# Nanobody variants against a Micromonosporaceae anti-sigma factor antagonist

Target, an anti-sigma factor antagonist from Micromonosporaceae: MTDHSLTVTTRAVGERVAVLTVSGEIDRASREVLATAAADVLEQGRHRLVLDLTGLEFCDSSGLSLFVELHRRTLALAGGLRLGGARPLVATVILATSLDRLLRLHPTADAAVDAALRDD

Starting nanobody, numbered sequentially along the chain: DVQLQASGGGSVQAGGSLRLSCVASQNPSDFYYMGWYRQVPGSQRERVALIGPGFINYAGSVEGRFTISRDNAKNSIYLQMNNLKPEDSAVYYCRAGGDRDYWGQGTQVTVSS

Predicted structure:
């Protein structure tokens, strides 16, 4: 089957938080699915993003680049980006590239949401 | 605030073993990951071993010789270092990370030929 299938669904939490549930694989061909979903929630005024990565099976350098871009965009809007539930493969790549110094990682999406709601 | 206290460093002959401990002020599983880094003077701090949900990661230079483990009941992680080599000599630092990044004070490991 095609390896560039990506599904992103969105839910609102409170006034400021949006959770984007990501399933499948992120690469150069599929990253726009996530980028578009994120842009939509940012335009709606929800600037605290949580990516639920529990269903994310693969993420290449273009996907990591998108995470960094979303981090910067959310900060510019006085919000933030958090990643929850990253599987070992994705987590290993983030750690190996030292992007964990920039990207905020949580064991689960729920933990990331709790942190986003408490963010000052 | 989170406090990390590393201990267990010391001097040992090549081929020997040491066990490092890092006690955290809260449950290690509250962090996405914890782990060990090391630094020799004049170099950047390098990753040695990390432990997180469903994963353990080692630097290639220590794989097979070092083992990281976690004891949530004691709020601790450990680094068992076997078959030590002179190039393992460094100050070893404990790190806890995820949402925020925390570092302990270092513990010196010296391996003599």
């Amino acid at each position: 089957m095609t390896d560039h299938s990506l599904t992103v669904t969105t839910r609102a939490v409170g006034e400021r938080v949006a959770v984007l549930t990501v399933s499948g694989e992120i690469d150069r061909a599929s990253r726009e699915v996530l980028a578009t979903a994120a842009a939509d929630v940012l335009e709606q005024g929800r600037h605290r993003l949580v990516l639920d990565l529990t269903g994310l099976e693969f993420c290449d350098s273009s996907g990591l680049s998108l995470f960094v871009e979303l981090h910067r965009r959310t900060l510019a809007l006085a919000g933030g980006l958090r990643l929850g539930g990253a599987r070992p493969l994705v987590a290993t790549v983030i750690l190996a590239t030292s992007l964990d110094r920039l990207l905020r990682l949580h064991p689960t999406a729920d933990a990331a949401v709790d942190a986003a709601l408490r963010d000052d | 605030d989170v406090q990390l206290q590393a201990s267990g460093g010391g001097s040992v002959q090549a081929g020997g073993s040491l066990r490092l401990s890092c006690v955290a002020s809260q449950n290690p599983s509250d962090f996405y990951y914890m782990g060990w880094y090391r630094q020799v003077p004049g170099s950047q701090r390098e990753r040695v071993a990390l432990i997180g949900p469903g994963f353990i990661n080692y630097a290639g230079s220590v794989e097979g010789r070092f083992t990281i483990s976690r004891d949530n009941a004691k709020n601790s992680i450990y680094l068992q270092m076997n078959n030590l080599k002179p190039e393992d000599s460094a100050v070893y630092y404990c790190r806890a990370g995820g949402d925020r990044d925390y570092w302990g004070q270092g513990t010196q490991v010296t391996v003599s030929s």

All structures and outcomes here come from computation, and none from experiment.

## CDR3 at the target strand and CDR1 beside it

Step 1 introduces G98Y in CDR3, where the binder's Gly98 makes a backbone-to-backbone hydrogen bond with target Leu105. When G98Y is modeled, the complex is strongly destabilized, and the starting design remains the reference. No reliable binding mode emerges. A residue whose backbone lies this close to a target strand probably has little room for an aromatic ring.

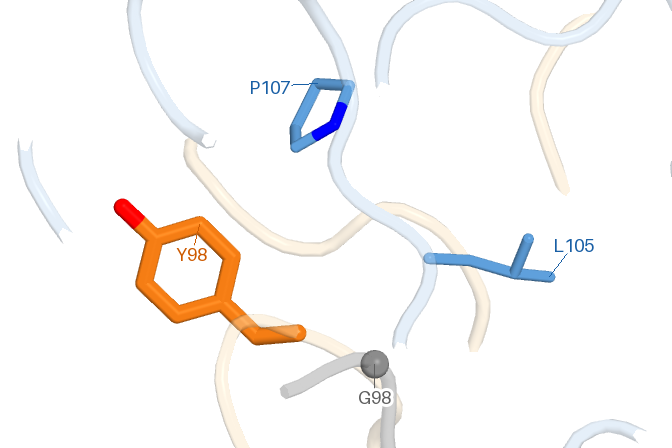
G98Y near target Leu105 and Pro107, with the old side chain in gray, the new one in orange and target residues in blue. In every panel, a dashed line is a polar contact in that particular model; a bond that most other predictions lack is treated as absent in the text.

Step 2 combines Y32N, Y33V and F55K. In CDR1, Tyr32 hydrogen bonds to the backbone of target Ala86 and rests against Ala91, Leu105, His106 and Pro107, while Tyr33 contacts target Leu95 and hydrogen bonds to Asp100. Phe55 of CDR2 covers target Pro88, Ala91 and Leu95. All told, this variant is predicted to bind far more weakly, and it has no dependable placement. Stripping the aromatic rings from a largely nonpolar surface is a plausible cause, although no single change can be blamed.

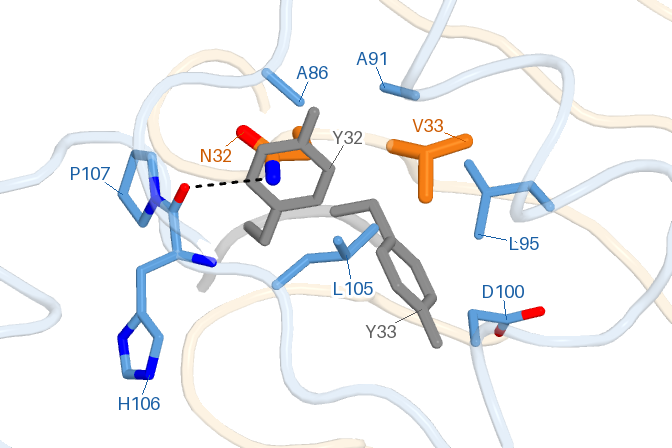
Y32N and Y33V with target Ala86, Ala91, Leu95, Asp100 and Leu105.

Step 3 makes the CDR1 changes S29F, Y32L and Y33V. Ser29 only grazes target Pro107, whereas the tyrosines span the target surface from Ala86 to Asp100. The binder is now expected to engage the target much less readily, and its position is uncertain. Leucine and valine are hydrophobic, but they may lack the reach and flat faces of the rings they replace.

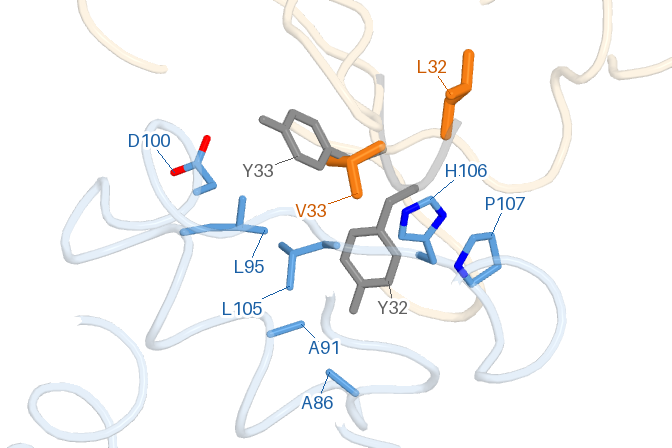
Y32L and Y33V, overlaid on the earlier design's pose, near target Ala91, Leu95, Asp100 and Leu105.

Step 4 brings together Y33F, N57Y and G98T. Tyr33 hydrogen bonds to target Asp100, Asn57 of CDR2 brushes target Thr92, and Gly98 pairs with the target's Leu105 backbone. Predicted binding moves sharply downward, leaving no trustworthy contacts to examine. Branched threonine may crowd the strand, but its effect cannot be separated from those of the other changes.

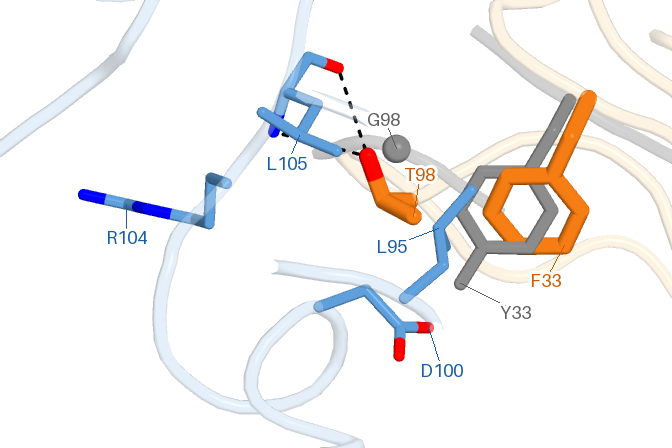
G98T and Y33F with target Leu95, Asp100, Arg104 and Leu105.

Step 5 tests Y33R alone, replacing the binder ring that meets target Leu95 and Asp100. The resulting nanobody is computed to be a far looser binder than the reference, with no settled orientation. Arginine could in principle pair with the aspartate, but a flexible, charged chain is probably a poor substitute for a ring against the leucine.

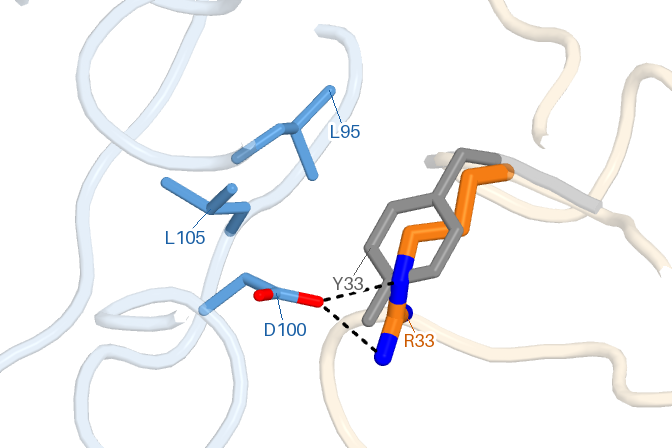
Y33R with target Leu95, Asp100 and Leu105.

## The rim of the interface and the aromatic contacts

Step 6 applies S29T, F31W and D101F. Ser29 and Phe31 lie at the fringe of target Pro107, and the binder's Asp101, in CDR3, has no persistent partner. The prediction puts this variant about on par with the reference, which is retained. Thr29 skims target Arg118, Trp31 still only brushes Pro107, and Phe101 settles against target Asp100 and Arg101. The binder's Asp99 gains a salt bridge to target Arg104 but loses its backbone bond to Leu105, and Tyr32 loses its bond to target Ala86. These gains and losses may roughly cancel.

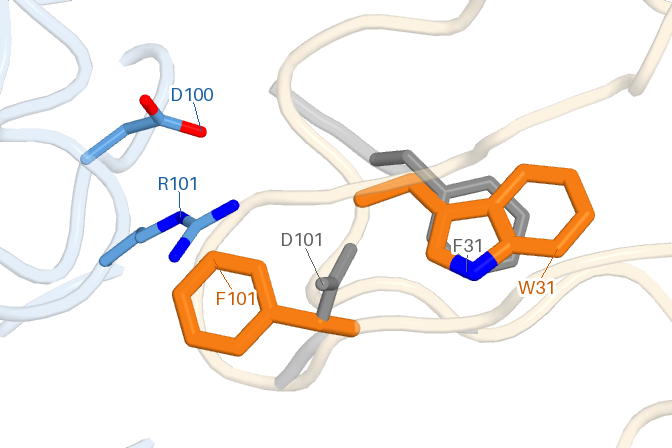
D101F and F31W, shown with target Asp100 and Arg101.

Step 7 combines Y32F, Y33F and N57D. The binder's tyrosines hydrogen bond to target Ala86 and Asp100, and Asn57 lightly meets target Thr92. When these changes are modeled, the complex is stabilized, and the variant becomes the reference. Phe32 lies against target Ala86, Ala91, Leu105 and His106, Phe33 stays on Leu95 and Asp100, and Asp57 has no steady contact. The rings evidently can hold their places without hydroxyls, so Y33F alone is unlikely to explain step 4. The contacts do not account for the gain itself.

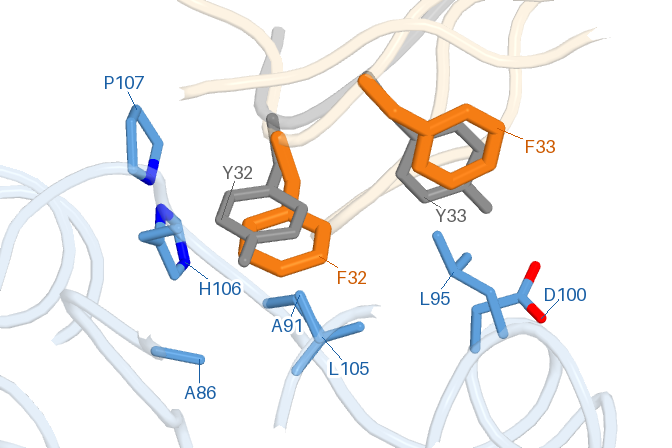
Y32F and Y33F with target Ala86, Ala91, Leu95, Asp100, Leu105 and His106.

Step 8 introduces D30L, F55V and G98Y. Asp30 of CDR1 grazes target Pro107, Phe55 covers target Pro88, Ala91 and Leu95, and Gly98 bonds to the target's Leu105 backbone. Overall, the variant is predicted to bind far more weakly and cannot be placed with confidence. G98Y had this effect by itself in step 1, so little can be learned about the other changes.

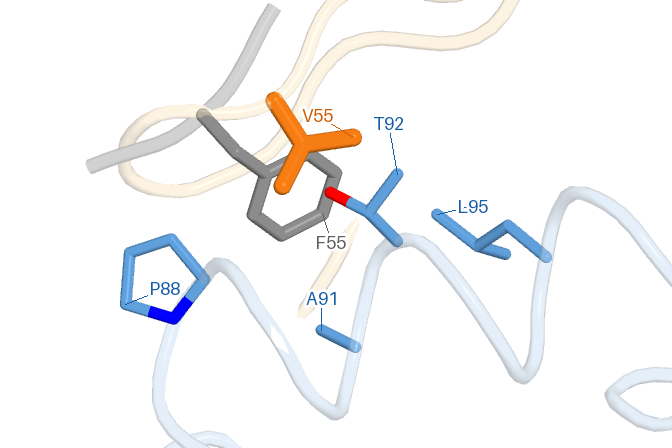
F55V with target Pro88, Ala91, Thr92 and Leu95.

## Charge pairs and the pocket around CDR1

Step 9 makes D30K, G54R and D99G. Asp30 and the CDR2 residue Gly54 lightly touch target Pro107 and Pro88, respectively. Asp99 of CDR3 forms a salt bridge with target Arg82, bonds to the Leu105 backbone and leans on His106. The binder is now expected to engage much less readily, and no convincing complex forms. Losing the salt bridge while adding positive charge near an arginine-bearing surface could explain this.

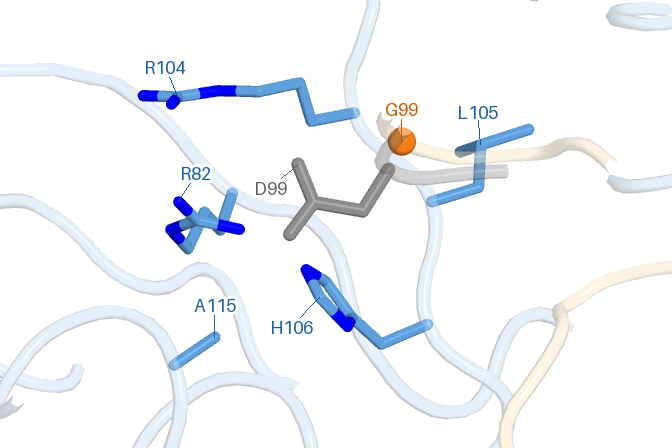
D99G with target Arg82, Arg104, Leu105 and His106.

Step 10 combines F31W, F32L and D101I. The binder's Phe31 and Asp101 make marginal contact with target Pro107 and Arg101, respectively, while Phe32 sits among target Ala86, Ala91, Leu105 and His106. Computed binding falls steeply, with no reliable arrangement of the partners. Since Trp31 was tolerated in step 6, the lost ring at position 32 is a likelier cause, though D101I may contribute.

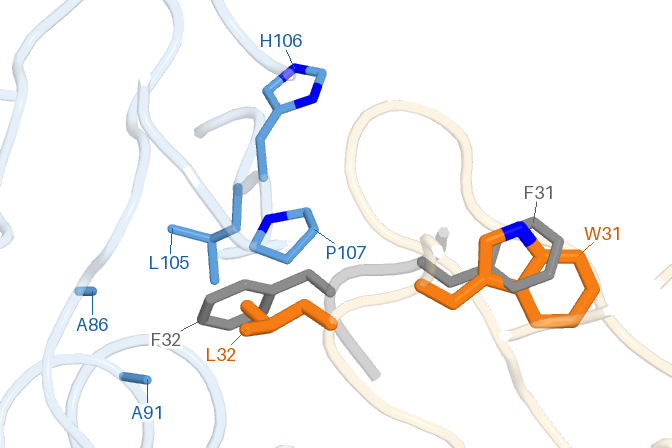
F32L and F31W with target Ala86, Ala91, Leu105, His106 and Pro107.

Step 11 applies F32Y, F33S and F55Y. Phe32 occupies the target pocket beside Leu105, Phe33 lies across target Leu95 and Asp100, and Phe55 meets Leu95 and its helical neighbors. The result is predicted to be a far looser binder than the reference, and its docking is unresolved. Tyr32 was accommodated in the starting design, which points toward serine leaving target Leu95 uncovered, or possibly toward the added hydroxyl at binder position 55.

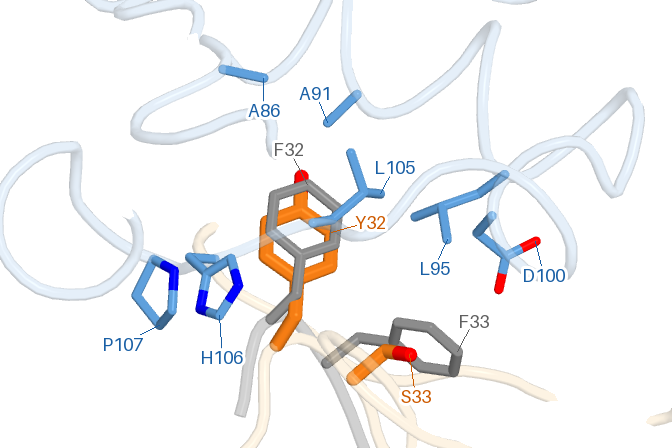
F32Y and F33S with target Ala86, Ala91, Leu95, Asp100 and Leu105.

Step 12 tests G98E alone, at the glycine paired with target Leu105. The model indicates much looser binding than for the reference and offers no credible pose. Like tyrosine, glutamate is probably too large here, and its charge may be unwelcome near target Asp100.

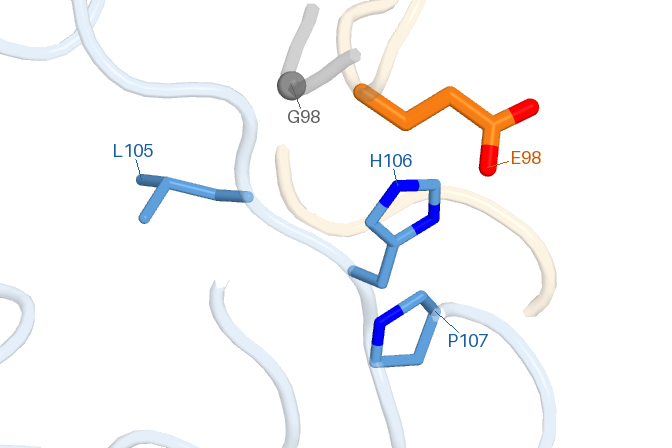
G98E with target Leu105, His106 and Pro107.

Step 13 brings together F32L, R95H and D99R. Phe32 fills the pocket by target Leu105, and Asp99 pairs with target Arg82. The binder's Arg95, in CDR3, forms a salt bridge with target Asp100 while lying close to the like-charged Arg101. When the changes are modeled, the complex is severely destabilized and has no well-defined geometry. Arg99 would face target Arg82 with the same charge, but the lost ring and the removal of Arg95 could also matter.

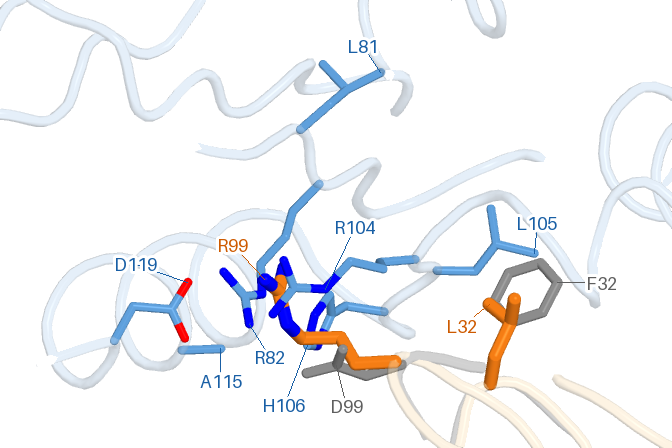
F32L and D99R, overlaid on the earlier design's pose, near target Arg82, Arg104, Leu105 and His106.

## The Pro107 loop, the strand edge and the Asp100 helix

Step 14 introduces F31L, F32Y and P53V. Phe31 brushes target Pro107, Phe32 contacts the pocket that includes target Ala86, and Pro53 of CDR2 rests on Pro107. Taken together, the changes are predicted to weaken binding, and the step 7 design remains the reference. Leu31 still grazes Pro107, Val53 has no steady partner, and Tyr32 meets target Ala91, Leu105, His106 and Pro107 without bonding to Ala86. Removing the proline may cost both packing and loop rigidity, although that change is not isolated.

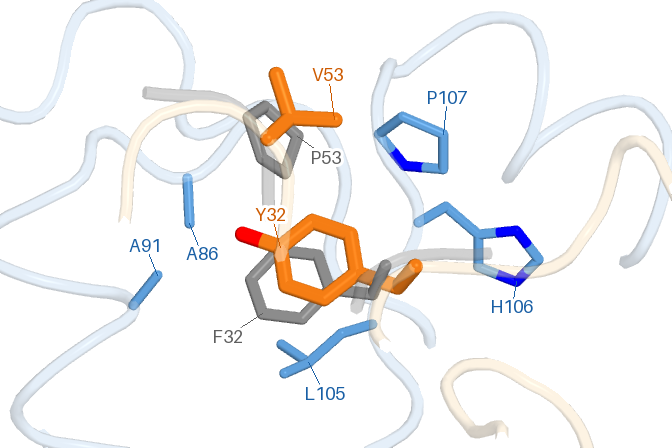
F32Y and P53V with target Ala86, Ala91, Leu105, His106 and Pro107.

Step 15 combines F32Y, G98S and R100G. Phe32 sits in its pocket, Gly98 bonds to the backbone of target Leu105, and the binder's Arg100, in CDR3, has no lasting contact. The binder is now expected to engage the target more readily, and it becomes the reference. Tyr32 recovers the hydrogen bond to target Ala86. Ser98 lies against target Asp100 and hydrogen bonds to the backbone of Leu103 and Leu105, while the binder's Gly100 stays clear. Phe55 loses contact with target Ala91, and Asp99 gives up its backbone bond to Leu105. Serine may be small enough to fit where larger residues apparently do not, while adding a polar group for the strand edge. The gain nevertheless belongs to the changes jointly.

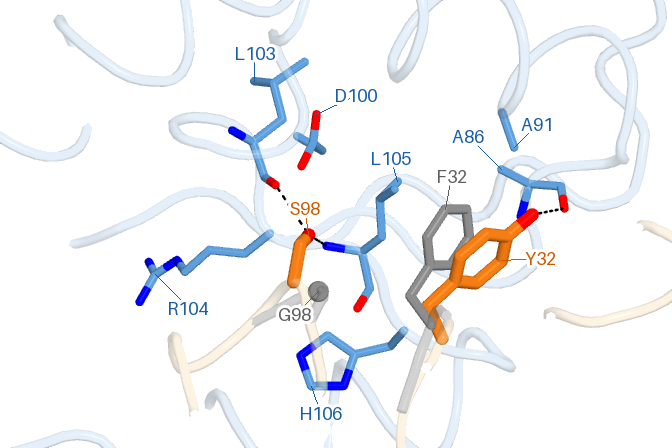
F32Y and G98S with target Ala86, Asp100, Leu103, Leu105 and His106.

Step 16 tests F33Y alone. In the current reference, Phe33 contacts only target Leu95. Predicted binding moves upward, and the change is kept. Tyr33 lies against target Leu95 and Asp100 and hydrogen bonds to the aspartate. The binder's framework Arg47 gains a salt bridge to Asp100, while its Arg95 loses that pairing along with the unfavorable approach to target Arg101. In this background the hydroxyl appears to help, perhaps both directly and by rearranging the charges around the aspartate.

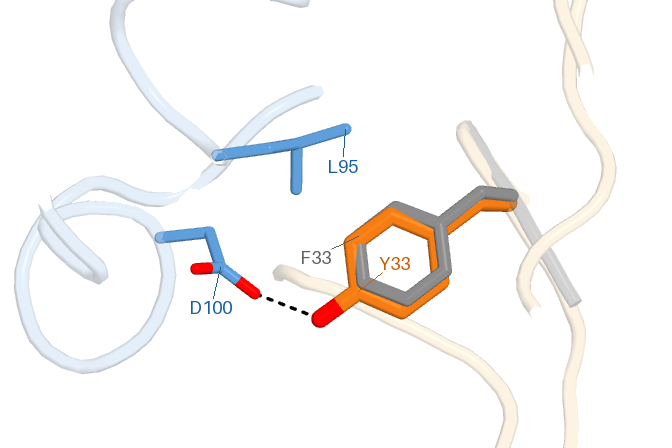
F33Y with target Leu95 and Asp100.

## What the target favors

The step 16 design is the best overall, with a confidently modeled interface and far better predicted binding than the start. Both CDR1 tyrosines have returned, so its net changes are N57D, G98S and R100G.

Final nanobody: DVQLQASGGGSVQAGGSLRLSCVASQNPSDFYYMGWYRQVPGSQRERVALIGPGFIDYAGSVEGRFTISRDNAKNSIYLQMNNLKPEDSAVYYCRAGSDGDYWGQGTQVTVSS

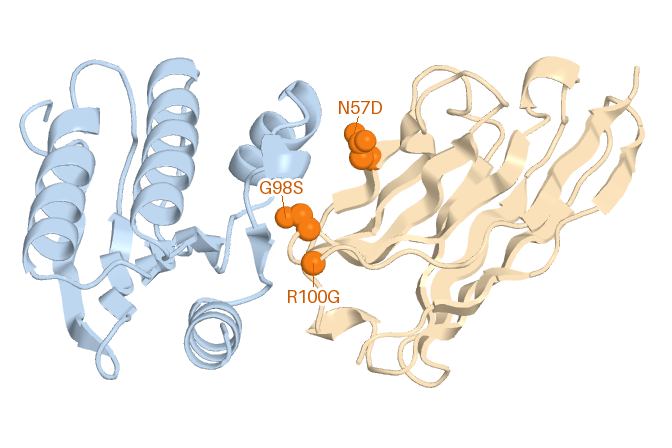
The whole final complex, with the target in pale blue, the binder in pale orange and side chains that differ from the start as orange spheres.

The predictions favor aromatic rings at binder positions 32 and 33. Tyr32 fills the pocket of target Ala86, Ala91, Leu105 and His106, and Tyr33 bridges nonpolar Leu95 and acidic Asp100. Phenylalanine is tolerated at both, but tyrosine does better at 33 when compared directly in the Ser98 background. The binder's Leu50 and Phe55 complete the cover over target Leu95, and its Arg47 bonds to that residue's backbone and pairs with Asp100.

Along the target strand, the models favor a very small residue at binder position 98, with serine able to bond to the Leu103 and Leu105 backbone. They also favor an acidic residue at 99, facing target Arg82 and His106. The clearest things to avoid are a bulky or acidic side chain at 98 and arginine at 33. Other nonaromatic residues at 32 or 33, and removal or reversal of the charge at 99, also accompany large predicted losses, though only in combination with further changes.